Student: The target is a DNA alkylation repair enzyme from Capnocytophaga, possibly one domain of it: MNIFLENEFTEIEKEFGFHKEIDWLSKIVYIDKKLEQYKKNVKVNIRAIYILHNILVEEEYPFEEQNKMSYFLQKWFLESNNRFQNDAVYLFFIGKILYISEWFFGIKDNTLAFKFQERAFEIEPKNILYEWGYALAKNERERVYILSKAILFKNKKILDWLKQYGFA

The starting minibinder is: MSPKERSRERMKESSEEFNRIMIEPAKDITKELKEKGYPLAKVYRKLEEVFKRSLENGLISQKDYEEFLRLLYLLENPEELN

Backbone model:
Amino acid sequence: MNIFLENEFTEIEKEFGFHKEIDWLSKIVYIDKKLEQYKKNVKVNIRAIYILHNILVEEEYPFEEQNKMSYFLQKWFLESNNRFQNDAVYLFFIGKILYISEWFFGIKDNTLAFKFQERAFEIEPKNILYEWGYALAKNERERVYILSKAILFKNKKILDWLKQYGFA
Amino acid sequence: MSPKERSRERMKESSEEFNRIMIEPAKDITKELKEKGYPLAKVYRKLEEVFKRSLENGLISQKDYEEFLRLLYLLENPEELN
Repeated sequence: MNIFLENEFTEIEKEFGFHKEIDWLSKIVYIDKKLEQYKKNVKVNIRAIYILHNILVEEEYPFEEQNKMSYFLQKWFLESNNRFQNDAVYLFFIGKILYISEWFFGIKDNTLAFKFQERAFEIEPKNILYEWGYALAKNERERVYILSKAILFKNKKILDWLKQYGFA
Repeated sequence: MSPKERSRERMKESSEEFNRIMIEPAKDITKELKEKGYPLAKVYRKLEEVFKRSLENGLISQKDYEEFLRLLYLLENPEELN
């Protein structure tokens, strides 16, 4: 766990949404070099993929740089997925990103996001966040509503109240 | 439509869906907890963490996050609206 790279991520995120010319590709190349030191840190890998995905989708950059940054996204995904394919937190968060942008990852299987949500739930079926993600992926509206209440308040007493009102 | 534009549309749709599925339960819970006098300070800190992570992961917009923070403020200060 290295606070320095997490601070670097935070500084990059502060620049999101500003209308100015930022050299995003140079920042991504820098992160790519640093990721070699954090290959086994699942949260660092998730956050790197999140940042690069956000840049690709929301920020301004020269069009010719899109393919270069997509290459890094695909590289980071392939390498981290080999390592974390049975890690529920990885599957849950990356599955959310895949649902938005599977084409930037070079993925032809448009069900991969669903499979990631399903696997996260299967690995930790008592984790209410993963149950919520799977229910949402299955479009189970009543289940999602009940689980959303429980997630907002991770309190057993509140969950019992939800059951009392007939939501669970 | 370009890949970037497709992703922006899906991100907007995902944020709107997340808002719809989270705002109504949050309002219902606020009403129930206010009626029962439940001590909410620890719950509010956890909710703030959840909303912040949701913004960072692209599940909600900056506007959505600001509305959730206003909801948390109202939960902490229920007299100011009623």

Tutor: Every structure and binding effect we discuss is a computational prediction, not a measurement.

Student: The starting binder has no reliable placement, so no contacts can be assigned. Does P3→F/S7→A/S14→A, in its first helix, weaken or strengthen association?

Tutor: It is predicted to weaken it. The placement stays uncertain, so contacts offer no explanation.

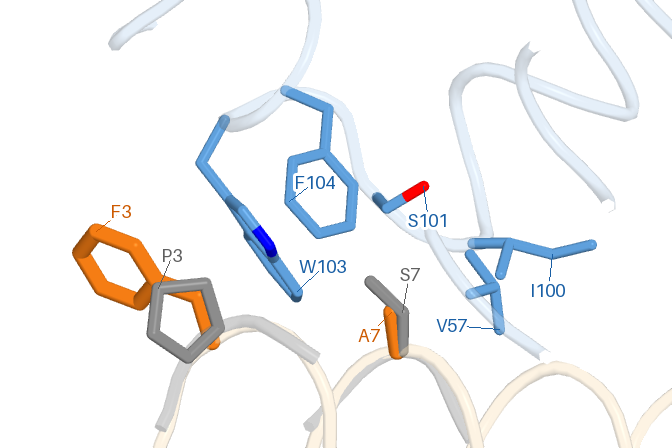
Binder substitutions P3→F and S7→A with target V57, W103 and F104; old side chains are gray, new ones orange and target residues blue. Only one of the repeated predictions is pictured each time, with dashes for its possible hydrogen bonds; a bond that most other predictions lack is treated as absent in the text.

Student: Verdict on E32→N/K36→H, further along that helix, again without known partners?

Tutor: Detrimental, by prediction. Two charges are removed, but without a dependable pose the cause is unclear.

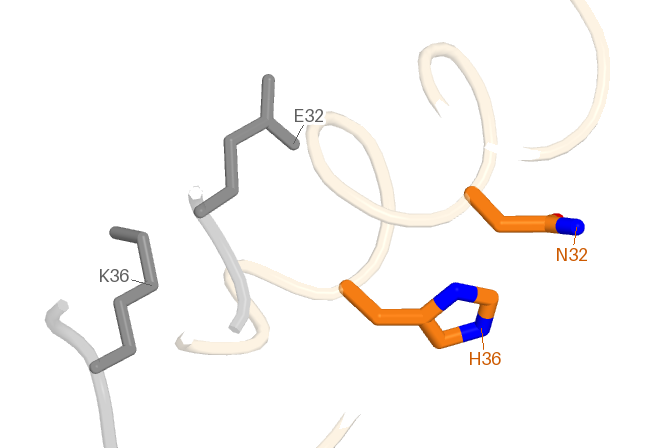
E32→N/K36→H, with the old binder laid onto the new pose and no target residue near enough to draw.

Student: Does P3→F/P25→I, replacing two first-helix prolines with no assigned contacts, bind more tightly than the start?

Tutor: No, predicted binding is essentially unchanged. Removing a mid-helix proline can steady a helix, but this pair leaves the docking unresolved.

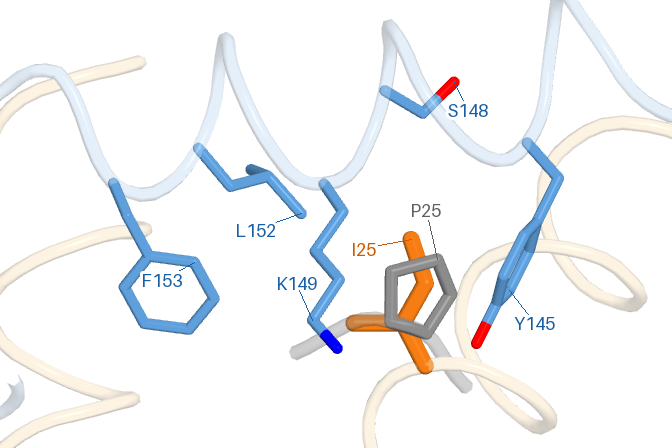
P25→I with target Y145, S148, K149 and L152.

Student: Does L33→R/L55→F, in the first and second helices of the still unplaced binder, weaken or strengthen association?

Tutor: The prediction is that it weakens it. No trustworthy interface emerges to show why.

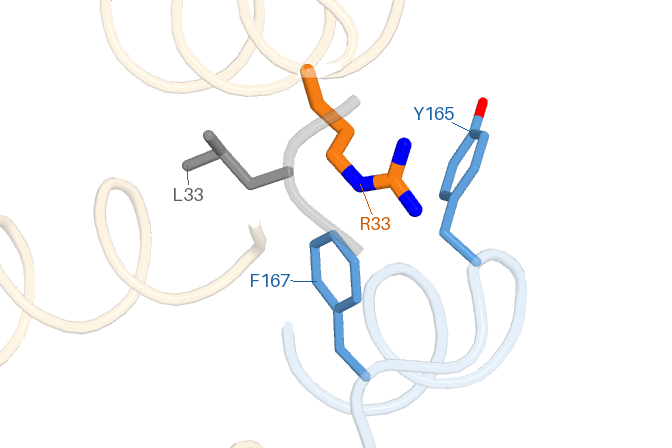
L33→R with target Y165 and F167, the old binder laid onto the new pose.

Student: Verdict on R10→N/Y38→A/N57→L, spanning the first helix, a loop and the second helix, all without defined contacts?

Tutor: Computed to be detrimental. The pose remains uncertain, and no single substitution can be blamed.

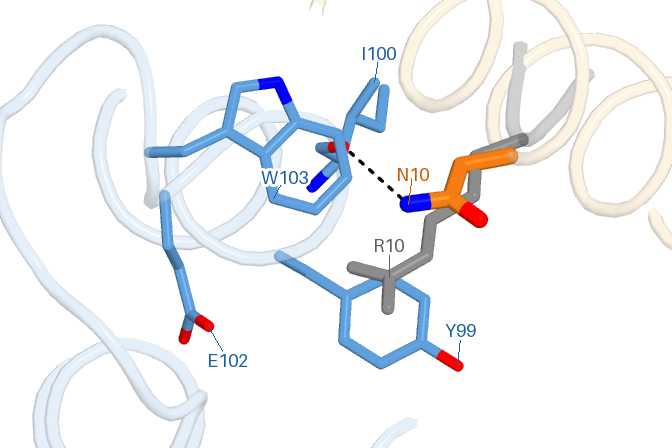
R10→N with target Y99, I100, E102 and W103.

Student: Does E24→R/P25→I, at neighboring first-helix positions without established partners, bind more tightly than the start?

Tutor: Yes, it is predicted to, and it becomes the working design. A credible pose appears: binder R24 forms a salt bridge with target E142 and leans on Y145, while binder I25 rests against target Y145, S148, K149 and L152. P25→I brought no gain alongside P3→F, so the charge reversal probably matters, perhaps together with the isoleucine.

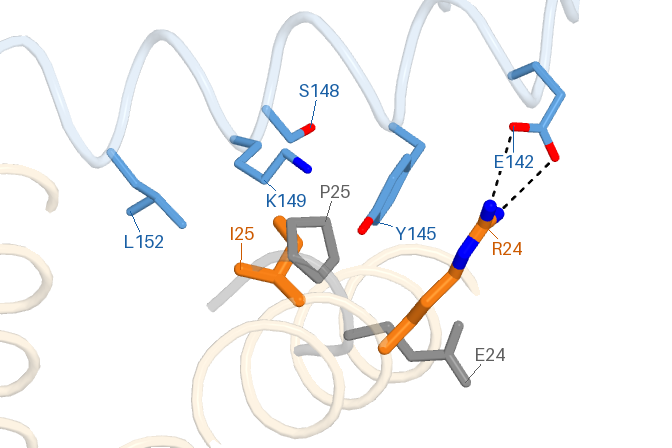
E24→R/P25→I with target E142, Y145, S148, K149 and L152.

Student: Binder S7 now touches target V57 and W103 and hydrogen-bonds to S101 and W103; binder I21 contacts target Y145. Does S7→A/I21→L weaken or strengthen association?

Tutor: It weakens it in the model, and the pose becomes unreliable. Losing the hydroxyl or reshaping the side chain beside Y145 could be responsible.

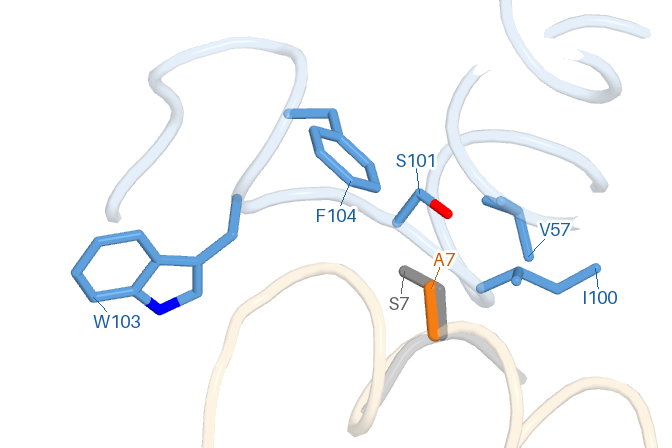
S7→A with target V57, S101 and W103.

Student: Binder K4 lies against target V57 and hydrogen-bonds to the backbone of E59. Verdict on K4→V/S7→V?

Tutor: Strongly detrimental, as predicted, with no dependable placement left. Valine cannot make side-chain hydrogen bonds and is a poor helix former, so either position may suffer.

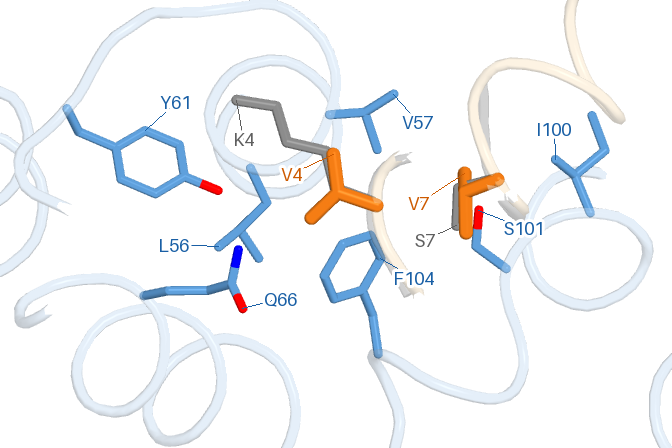
K4→V/S7→V with target V57, Y61, S101 and F104.

Student: Binder P3 contacts target W103 and F104, binder I29 contacts target F153, and R70, in the binder's third helix, has no lasting partner. Does P3→F/I29→N/R70→E bind more tightly than the working design?

Tutor: Yes, predicted binding is tighter, and all three carry forward. Binder F3 keeps proline's partners and its backbone hydrogen bond to target W103. Binder N29 still touches target F153 and adds hydrogen bonds to Y145 and K149, while E70 stays off the target. The pose shifts, bringing binder F18 against target A168 and taking binder K46 off target W161. The aromatic ring and the new hydrogen bonds are plausible contributors, but neither is isolated.

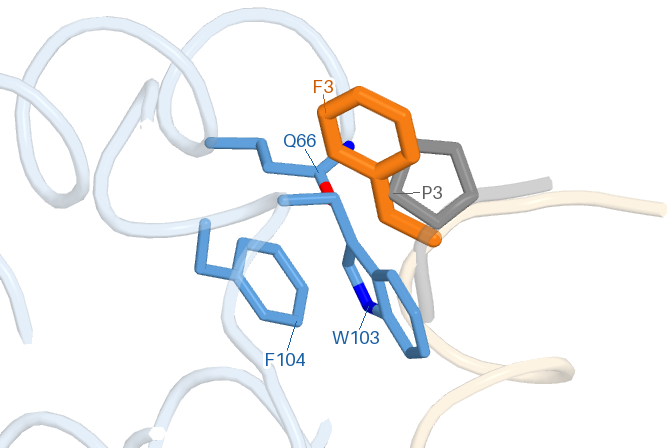
P3→F with target Q66, W103 and F104.

Student: Binder S7 retains its contacts, and E49, in the second helix, has no persistent ones. Does S7→A/E49→R weaken or strengthen association?

Tutor: It is predicted to strengthen it, and both substitutions join the working design. Binder A7 touches only target V57, and R49 finds no steady partner, so contacts don't explain the gain. Alanine's preference for helices or the altered charge might. Serine's hydrogen bonds seem dispensable here, which casts suspicion on I21→L in the earlier pairing.

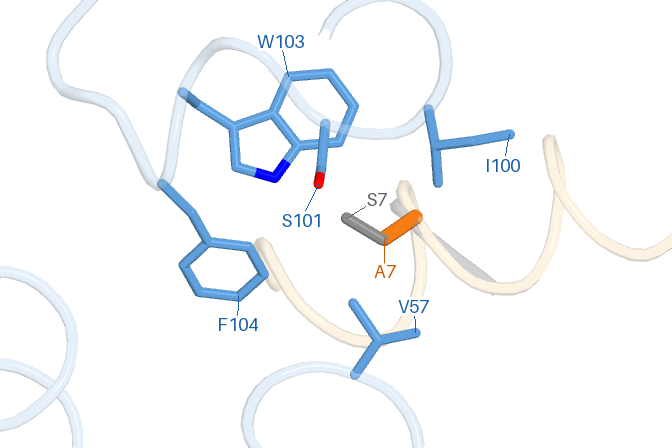
S7→A with target V57, I100, S101 and W103.

Student: Binder F3 sits on target W103 and F104, and binder R24 pairs with target E142 and touches Y145. Verdict on F3→H/R24→I?

Tutor: Heavily detrimental in the prediction, and the pose is no longer credible. Isoleucine cannot form the salt bridge, and histidine is more polar than phenylalanine, so two anchors may be compromised together.

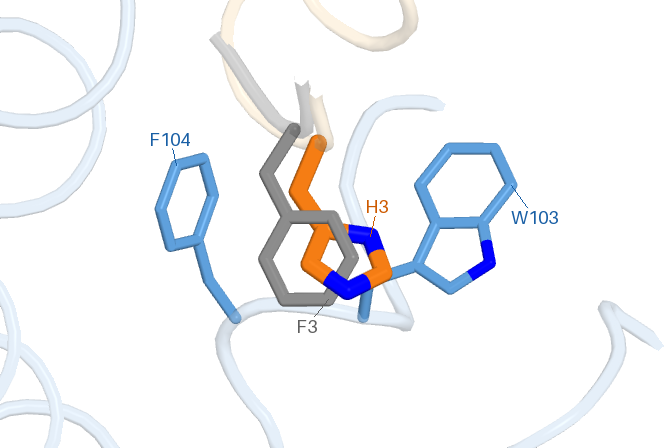
F3→H with target W103 and F104.

Student: Binder N29 hydrogen-bonds to target Y145 and K149, and Y44, in the binder's second helix, touches target L152. Does N29→Y/Y44→F bind more tightly than the working design?

Tutor: No; modelled binding is far weaker. Binder Y29 reaches target F153 but loses both hydrogen bonds, and F44 has no stable contact. The pose moves, separating binder L33 from target F153 and breaking binder Y38's hydrogen bond to the target L152 backbone. The bulky ring at 29 may displace this end, though the hydroxyl lost at 44 could also matter.

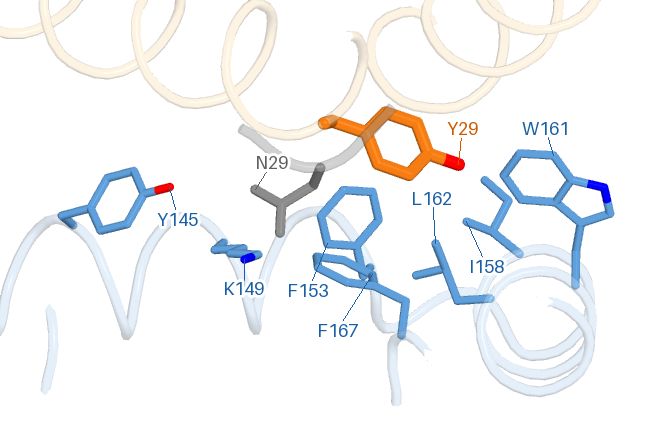
N29→Y with target Y145, K149 and F153.

Student: Binder S14 makes no consistent contact, and binder L33 rests on target F153. Does S14→A/L33→A weaken or strengthen association?

Tutor: It strengthens it, by prediction, and both are kept. Binder A14 just grazes target F167, A33 still meets F153, and binder Y38 gains contact with target K156. A smaller residue at 33 may let the neighboring loop settle closer, or alanine at 14 may steady the helix.

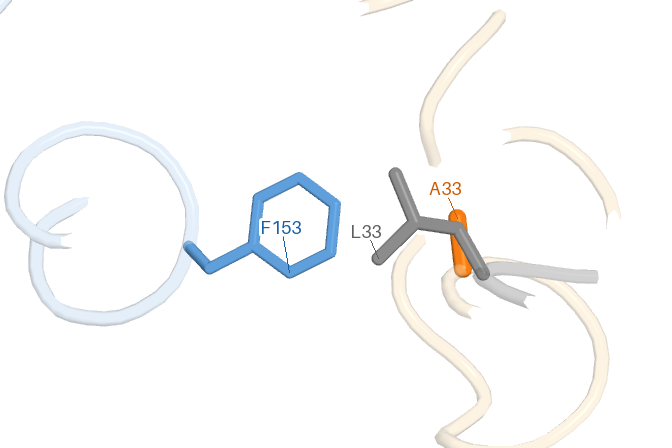
L33→A with target F153.

Student: L59, in a binder loop, brushes target E58, while L75, in the binder's third helix, has no steady partner. Verdict on L59→V/L75→A?

Tutor: Predicted to be severely detrimental. Neither new residue holds a target contact. The pose shifts, costing binder E32 its salt bridge with target K149 and binder N29 its hydrogen bond to target Y145. Shrinking these leucines may disturb the binder's own fold.

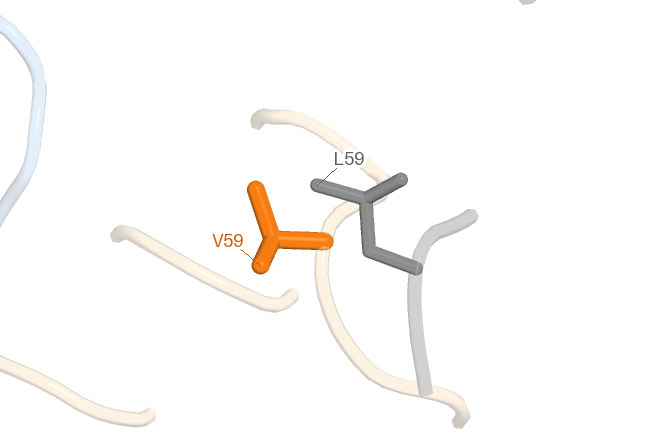
L59→V, with the old binder laid onto the new pose and no target residue near enough to draw.

Student: Binder I21 lightly touches target V144, Y145 and S148. Does I21→L/L75→A bind more tightly than the working design?

Tutor: No; binding is expected to be much weaker. Binder L21 sits more firmly on target Y145 and S148, and A75 stays off the target, but the salt bridge from binder R24 to target E142 disappears, as does binder Y38's hydrogen bond to L152. Both substitutions also appear in other losing variants, so either could be at fault.

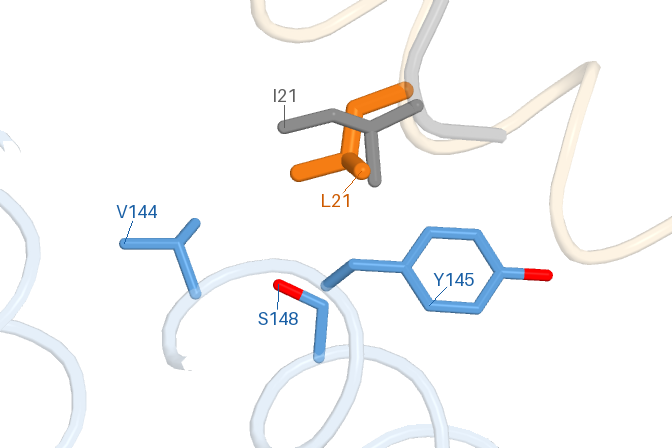
I21→L with target V144, Y145 and S148.

Student: Which design is best overall?

Tutor: The one carrying P3→F/S7→A/S14→A/E24→R/P25→I/I29→N/L33→A/E49→R/R70→E. It has a confidently modelled interface and far better predicted binding than the start: MSFKERARERMKEASEEFNRIMIRIAKDNTKEAKEKGYPLAKVYRKLERVFKRSLENGLISQKDYEEFLELLYLLENPEELN

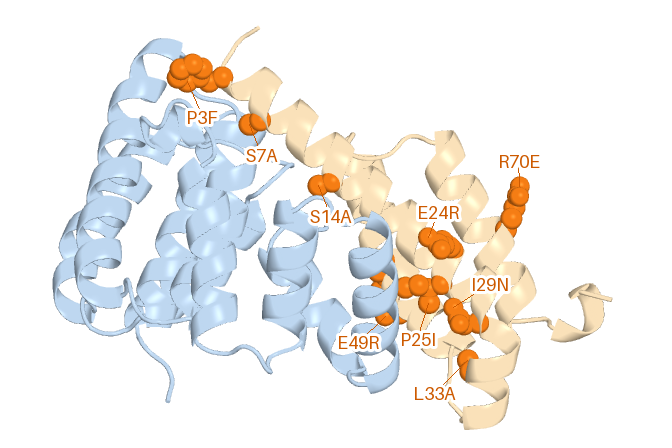
The whole final complex, with the target pale blue, the binder pale orange and side chains that differ from the start as orange spheres.

Student: What does this target want from a binder?

Tutor: The predictions favor a long helix spanning two patches. At one, binder F3 offers an aromatic ring to target W103 and F104, small A7 and nonpolar M11 meet target V57, and binder R8 and R10 pair with target E58 and E102. Between the patches, binder F18 covers target L162 and F167.

At the other, they favor a positive residue at binder position 24 for target E142, a hydrophobic one at 25 against Y145 and K149, and a compact hydrogen-bonding one at 29 for the same pair. Binder E32 supplies an acid for target K149, alanine suffices at 33 beside target F153, and binder Y38 and Y44 hold target L152.

They disfavor variants with valines at binder positions 4 and 7, leucine at 21, tyrosine at 29, alanine at 75, or loss of F3 and R24 together. Every substitution came with others, so these preferences remain inferences from combinations.